# Shaping an antibody Fv against a Thiorhodovibrio DUF2845 protein

The starting design was an antibody Fv set against a DUF2845 domain-containing protein from Thiorhodovibrio. Nothing was measured in the laboratory: all structures and outcomes here were computational, predicted by a model.

Target sequence: MNRHRRFMGAGTRLLLLVALWLGFTSGAWALRCGNHLVAEKDPSQKLVRYCGQPASVERLEDRRAVQAFDRQVGGYVTTFESIPYEIWTYNFGPQRFMMRITVREGLITRIESAGYGY

Starting Fv: VH: QVQLQESGPGLVKPSETLSVTCTVSGGSISSIIYQWGWIRQPPGKGLEWIGSITYKGDTYYNPSLKSRVTISVDTSKNQFSLKLSSVTAADTAVYYCARDTADPDFVPRTGDDDENNHWGQGTLVTVSS VL: DIQMTQSPSTLSASVGDSVTITCRASQSISNYLAWYQQKPGKAPKLLIYKASSLESGVPSRFSGSGSGTEFTLTISSLQPDDFATYYCQQKYNLLSTFGQGTKLEIK

The predicted pose of the binder on its target:
Amino acid sequence: MNRHRRFMGAGTRLLLLVALWLGFTSGAWALRCGNHLVAEKDPSQKLVRYCGQPASVERLEDRRAVQAFDRQVGGYVTTFESIPYEIWTYNFGPQRFMMRITVREGLITRIESAGYGY
Amino acid sequence: QVQLQESGPGLVKPSETLSVTCTVSGGSISSIIYQWGWIRQPPGKGLEWIGSITYKGDTYYNPSLKSRVTISVDTSKNQFSLKLSSVTAADTAVYYCARDTADPDFVPRTGDDDENNHWGQGTLVTVSS
Amino acid sequence: DIQMTQSPSTLSASVGDSVTITCRASQSISNYLAWYQQKPGKAPKLLIYKASSLESGVPSRFSGSGSGTEFTLTISSLQPDDFATYYCQQKYNLLSTFGQGTKLEIK
């Protein structure tokens, strides 16, 4: 854990850490598959192991602004990189929600309902 | 602690539209894990499920009532409502609103297995001339 | 439509007795079955969900069992507060249905 133990008062560091932790703990959902829970922040491999193959996988990309050092300019410039991600859709029949699972870099980042299935 | 409270006219004339509103307090109606339902009970008789709605507006109705039922949600007021058209004396009942889980396998990360079922106190609606 | 049939319709028992109420589904509903207690003038109160899971705050003398098409609610060592009407509800499909009810009366 890299903390700034000597720079700021405990209250200031605590408030910053609490704000970061609150942001990371939001939206913690899971899908129950048999006797197993597969949750946000789990490896996507856990989905295949316990919940089986998805009905579909949609492959998408985000664009992210990044700073890169340019030797000719002698400083940082803004560039863009393409960040792949996937949407896995599970269909568990007409009596269960279809689940849309966002997978980024092999991790489940979001589990959301997509209405009842077929 | 969530609470549900029914409100509306206690008396409705035959052939008119019955309307009941459920106000949700102590919790938000805008939740992906819940559905919001209506159940009725004629005096001295059993429970009859009428229908449900999600906060996104997905509705599910009892087929025997479907032609006469509309359920709606107003997230800005934290309310959902029932309308039942063309009523007769057979529609006299205590009307309950309820919260229930929308999908038993879509749960919090903690795996909390408790049923999230809550009922209002019920309101009697009488259909009479 | 999934039909839910409760038996018996009326059950007489004394304080301290153990009683069993049965609910039968017209097709398999796995374990998606709830039990409710209702007292006159009150809304139903959830007792058991997923056939056998006890709702928070419900006394341990209540227990549920079964899967598929046959389900039972057992109340051991009846207390005066337990004399009420009991309903089962299937939650297997979106067109949820209730059993017709079982009135538990003091003998």

Numbering runs sequentially along each chain. HC and LC mark the antibody's heavy and light chains, and unmarked residues belong to the target.

CDR-H3 made most of the contact. It lay along a target strand, where HC Asp105, HC Val107 and HC Arg109 formed backbone hydrogen bonds with Arg32, Ala30 and Ala28, respectively. HC Phe106 nestled among Trp29, Phe97, Met99 and Ile111, while HC Asp105 paired with the positive charge of Arg96. CDR-H1 touched Trp29, and CDR-L3 reached Gln95 and Tyr116.

## 1. HC p.Thr54Ile/p.Arg109Lys

HC p.Thr54Ile/p.Arg109Lys was expected to enhance affinity over the start, and became the best design so far. In CDR-H2, HC Thr54 had made no lasting contact, whereas the nonpolar isoleucine rested against the ring of Tyr116.

HC Lys109 kept the arginine's contacts with Ala28 and Ala39. It gave up a hydrogen bond to the Glu40 backbone, but also escaped the nearby like charge of Lys41. Added hydrophobic contact or eased repulsion could each explain the predicted gain.

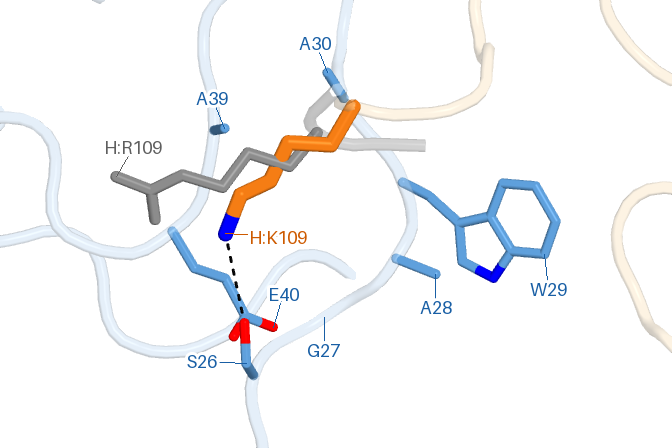
HC p.Arg109Lys near Ala28, Ala39 and Glu40, with the old side chain gray, the new one orange and target residues blue. Throughout, dashed lines are the polar contacts of just the one model drawn; the description keeps to bonds found in a majority of the models.

## 2. HC p.Phe106Val/p.Val107Leu

With HC p.Phe106Val/p.Val107Leu, expected affinity fell sharply below the best design so far, and the pair was dropped. HC Phe106 had touched Trp29, Ala30, Phe97 and Met99, while HC Val107 had bonded to the Ala30 backbone and leaned on Arg32. The model could not place the variant reliably, so its contacts were unknown. Altering two central CDR-H3 residues may have unsettled the whole fit.

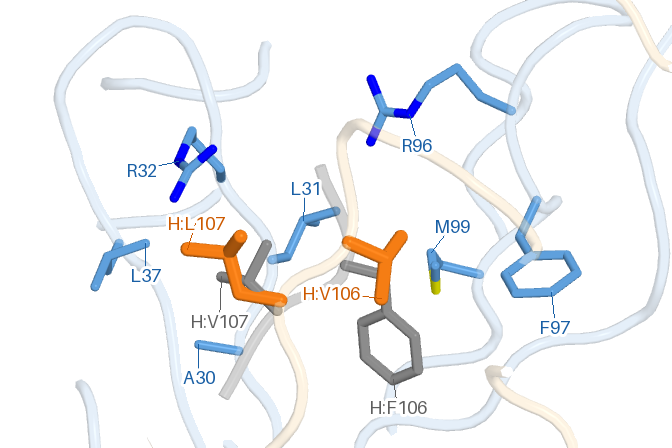
HC p.Phe106Val/p.Val107Leu laid onto the earlier pose, near Ala30, Arg32, Phe97 and Met99.

## 3. HC p.Asp105Asn and LC p.Leu94Phe

Combining HC p.Asp105Asn with LC p.Leu94Phe was expected to reduce affinity, and neither was kept. In the best design so far, HC Asp105 formed salt bridges with both Arg32 and Arg96. Neutral asparagine still made hydrogen bonds there and touched Phe92, but could not pair charges.

LC Phe94 extended the leucine's contact with Tyr116 to Gln95, Arg96 and Phe97. The lost salt bridges plausibly outweighed that broader contact, although the phenylalanine could have carried its own cost.

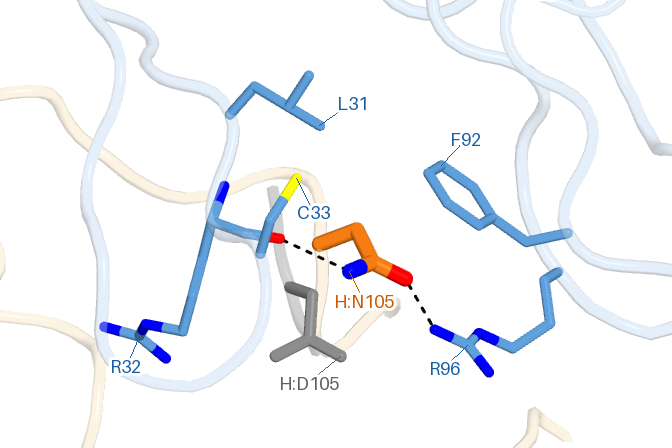
HC p.Asp105Asn with Arg32, Phe92 and Arg96.

## 4. LC p.Tyr32Leu/p.Leu94Tyr

LC p.Tyr32Leu/p.Leu94Tyr was expected to reduce affinity substantially and was discarded. In CDR-L1, LC Tyr32 had lain against Gln95, but the shorter leucine only grazed Arg96. LC Tyr94 met Tyr116 just as leucine had. Losing the CDR-L1 ring may have mattered, though both aromatic replacements at LC 94 had now appeared in designs with weaker predicted binding.

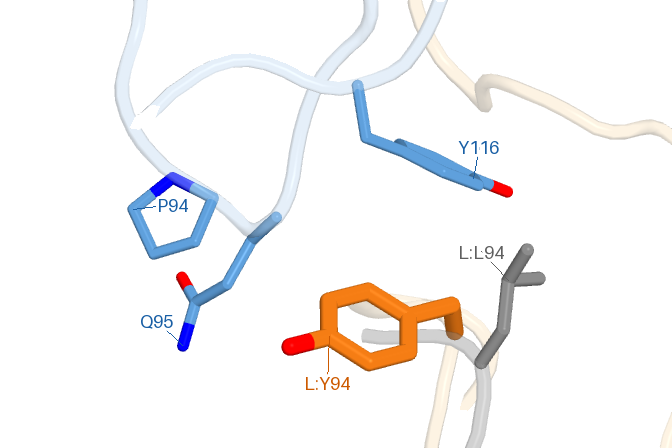
LC p.Leu94Tyr beside Pro94, Gln95 and Tyr116.

## 5. HC p.Ile33Arg

The single CDR-H1 mutation HC p.Ile33Arg was expected to enhance affinity, giving a new best design so far. Both side chains touched Trp29, and the neighboring HC Ile32 gained contact with Phe97. Arginine can lay its positive charge over a tryptophan ring, which might have helped, but the contacts alone did not establish a reason.

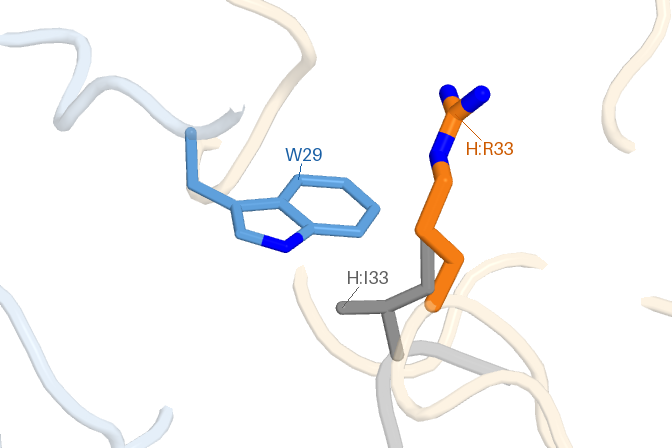
HC p.Ile33Arg next to Trp29.

## 6. HC p.Thr101Leu/p.Thr110Gly

HC p.Thr101Leu/p.Thr110Gly raised expected affinity and took over as the best design so far. Neither CDR-H3 threonine had held a steady contact. HC Leu101 now reached Trp29, as did HC Tyr34, while HC Ile32 let go of Trp29 and Phe97. LC Tyr32 also came against Arg96, and LC Lys50 against Arg32.

Leucine suits the broad nonpolar face of a tryptophan, offering one explanation. HC Gly110 stayed clear of the target, but may have contributed by letting the loop bend more freely.

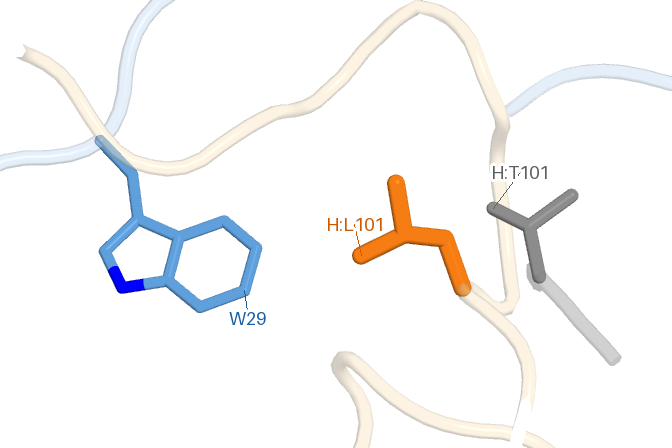
HC p.Thr101Leu alongside Trp29.

## 7. HC p.Glu115Asp

HC p.Glu115Asp was expected to leave affinity essentially unchanged and was not adopted. It shortened a CDR-H3 side chain while preserving its charge, and neither version engaged the target consistently.

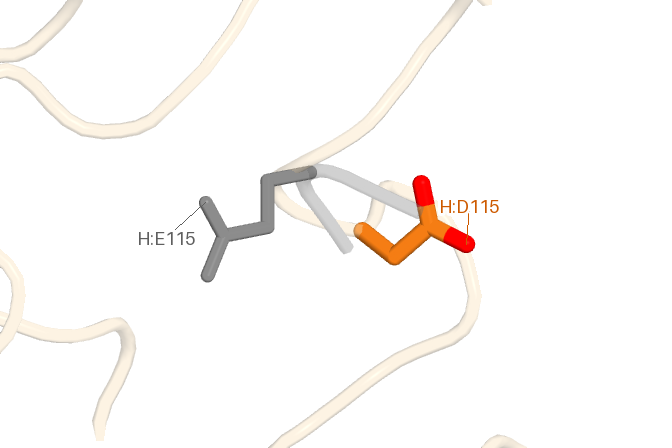
HC p.Glu115Asp with the old binder laid onto the new pose and no target residue close enough to draw.

## 8. HC p.Arg33Ile/p.Val107Leu

For HC p.Arg33Ile/p.Val107Leu, the expectation was a large loss of affinity, so the best design so far stood. The restored HC Ile33 still touched Trp29, but HC Tyr34 and HC Leu101 no longer did. HC Leu107 kept the backbone bond to Ala30 while losing valine's contact with Arg32, which gained a salt bridge from HC Asp112.

Undoing a favorable mutation probably explained part of the loss. Leucine may also have suited the strand pairing less well than valine, whose branch near the backbone favors an extended chain.

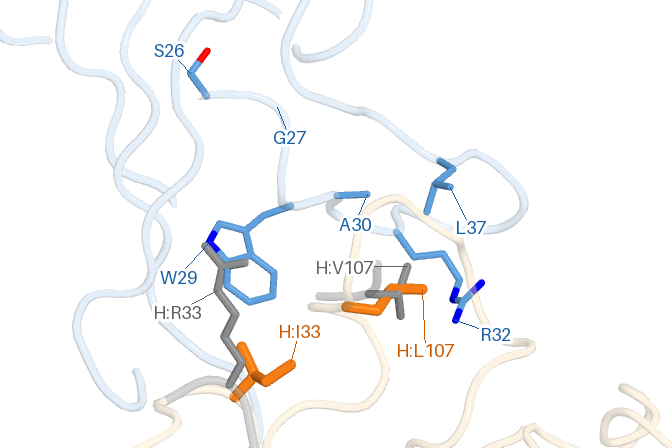
HC p.Arg33Ile/p.Val107Leu with Trp29, Ala30 and Arg32.

## 9. HC p.Asn116Gly

Expected affinity held about steady with HC p.Asn116Gly, which was not carried forward. This late CDR-H3 position had no persistent target contact with or without its side chain.

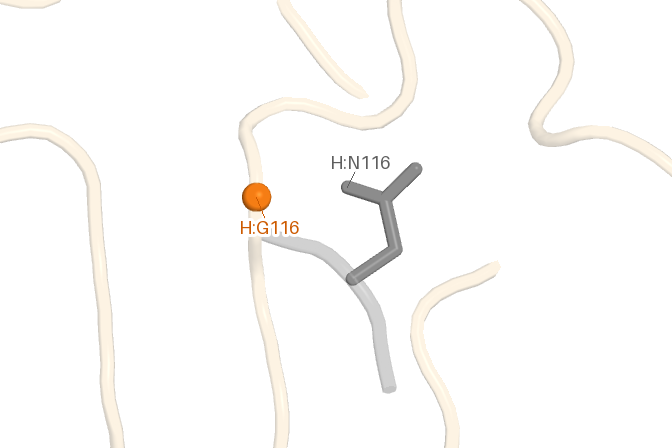
HC p.Asn116Gly with the old binder laid onto the new pose and no target residue within drawing range.

## 10. LC p.Asn31Ser/p.Ser53Thr

LC p.Asn31Ser/p.Ser53Thr made no appreciable difference to expected affinity and was left behind. These exchanges of small polar residues, in CDR-L1 and CDR-L2, involved no stable target contact before or after.

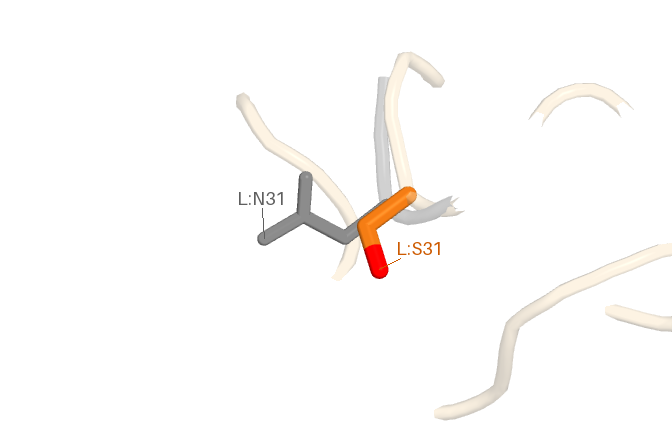
LC p.Asn31Ser, with no target residue near enough to show.

## 11. HC p.Phe106Val

On its own, HC p.Phe106Val was expected to reduce affinity, and phenylalanine stayed. Valine retained Met99 and Ile111 but no longer reached Trp29, Ala30 or Phe97. HC Ala102 also lost its hold on Phe97 and Tyr116.

New contacts, including a salt bridge from HC Arg33 to Glu40, apparently did not compensate. The result suggested that this hydrophobic patch needed a side chain large enough to span it.

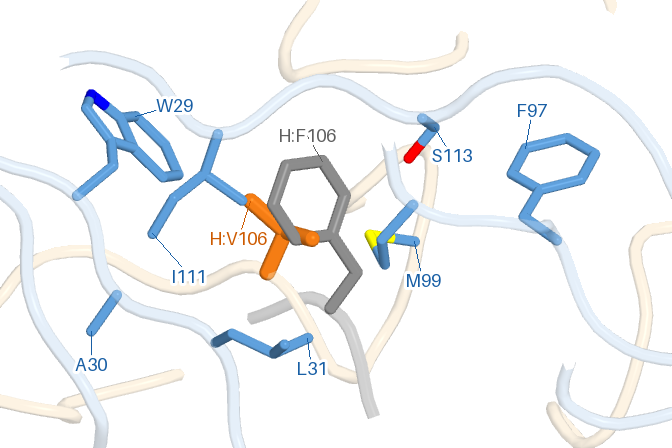
HC p.Phe106Val among Trp29, Ala30, Phe97, Met99 and Ile111.

## 12. HC p.Pro104Glu

HC p.Pro104Glu lowered expected affinity and was set aside. The proline had sat against Arg96. Glutamate might seem a natural partner for arginine, yet it formed no salt bridge, only a hydrogen bond from its backbone to Arg32. LC Tyr32 and LC Tyr92 lost their contacts with Arg96 as well. Proline's rigid ring probably helped shape the loop around that arginine.

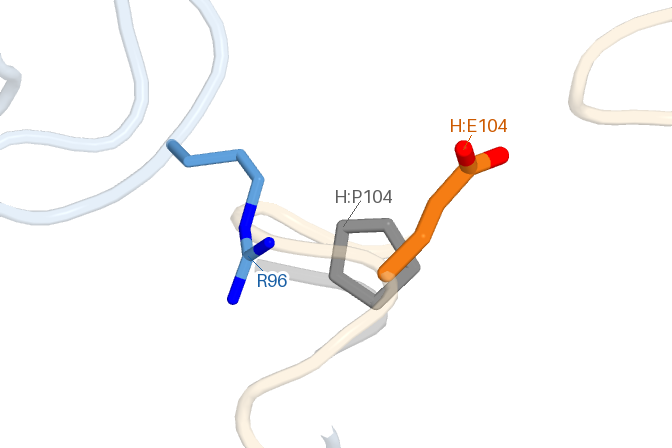
HC p.Pro104Glu beside Arg96.

## 13. HC p.Asp114Glu and LC p.Asn31Ser

Together, HC p.Asp114Glu and LC p.Asn31Ser were expected to have little effect on affinity, and neither was retained. Both positions, in CDR-H3 and CDR-L1, remained without steady target contact. LC Lys50 slipped away from Arg32 at no evident cost.

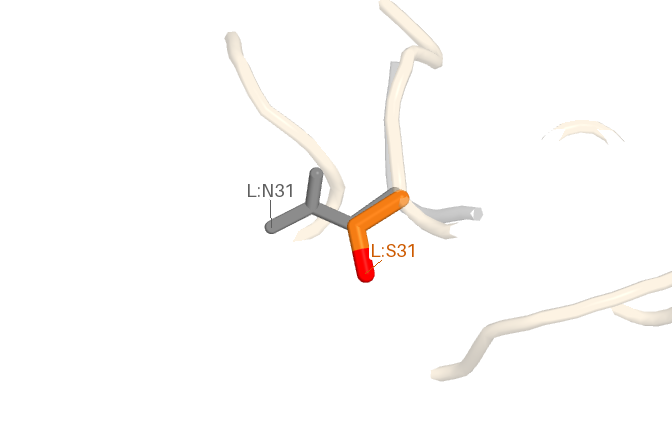
LC p.Asn31Ser, with no target residue close enough to appear.

## 14. HC p.Val107Tyr/p.Pro108Tyr

HC p.Val107Tyr/p.Pro108Tyr was expected to reduce affinity greatly and was rejected. HC Tyr107 kept the Ala30 backbone bond, hydrogen-bonded to Arg32 and reached Leu37. HC Tyr108 added Gly27 and Ala28 to the proline's contact with Trp29.

However, the pose shifted, pulling HC Tyr34 and HC Leu101 off Trp29 and HC Pro104 off Arg96. The two bulky rings seemed to win local contacts at the expense of the wider fit.

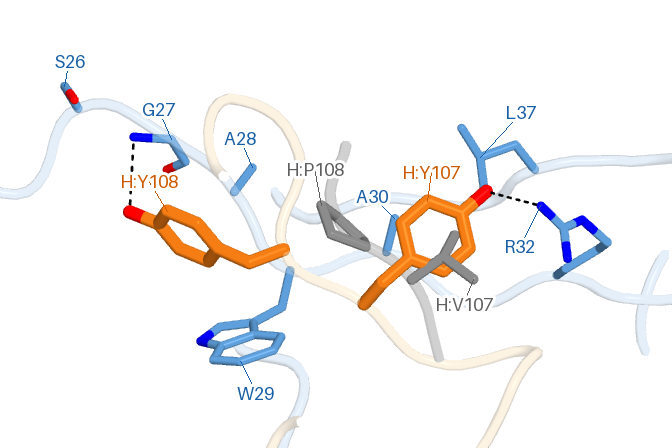
HC p.Val107Tyr/p.Pro108Tyr near Gly27, Ala28, Trp29, Ala30, Arg32 and Leu37.

## The resulting design and the target's preferences

The best design overall was design 6, carrying HC p.Ile33Arg/p.Thr54Ile/p.Thr101Leu/p.Arg109Lys/p.Thr110Gly with the original LC. It had a confidently modelled interface and was expected to bind with much higher affinity than the start.

Final Fv: VH: QVQLQESGPGLVKPSETLSVTCTVSGGSISSIRYQWGWIRQPPGKGLEWIGSIIYKGDTYYNPSLKSRVTISVDTSKNQFSLKLSSVTAADTAVYYCARDLADPDFVPKGGDDDENNHWGQGTLVTVSS VL: DIQMTQSPSTLSASVGDSVTITCRASQSISNYLAWYQQKPGKAPKLLIYKASSLESGVPSRFSGSGSGTEFTLTISSLQPDDFATYYCQQKYNLLSTFGQGTKLEIK

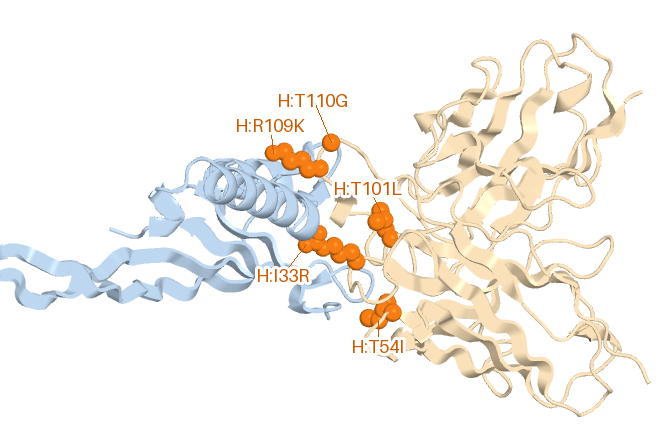
The whole final complex, with the target pale blue, the binder pale orange and side chains that differ from the start as orange spheres.

The predictions favored a CDR-H3 whose backbone paired with Ala28, Ala30 and Arg32, with a large aromatic residue at HC 106 spanning the patch between Trp29 and Met99. Around Arg96, they favored rigid proline at HC 104 and, less certainly, a negative charge at HC 105 and a tyrosine ring at LC 32.

The predicted gains came around that core. HC Arg33 beside Trp29 was the only one shown in isolation. Nonpolar HC Leu101 against Trp29 and HC Ile54 against Tyr116 arrived with HC Gly110 and HC Lys109, respectively, so the credit remained shared.

Changes at HC 114 to 116, LC 31 and LC 53 offered little. The predictions argued against shrinking HC Phe106 or putting glutamate at HC 104. They also warned against enlarging HC Val107, HC Pro108 or LC Leu94, although those mutations were only tried alongside others.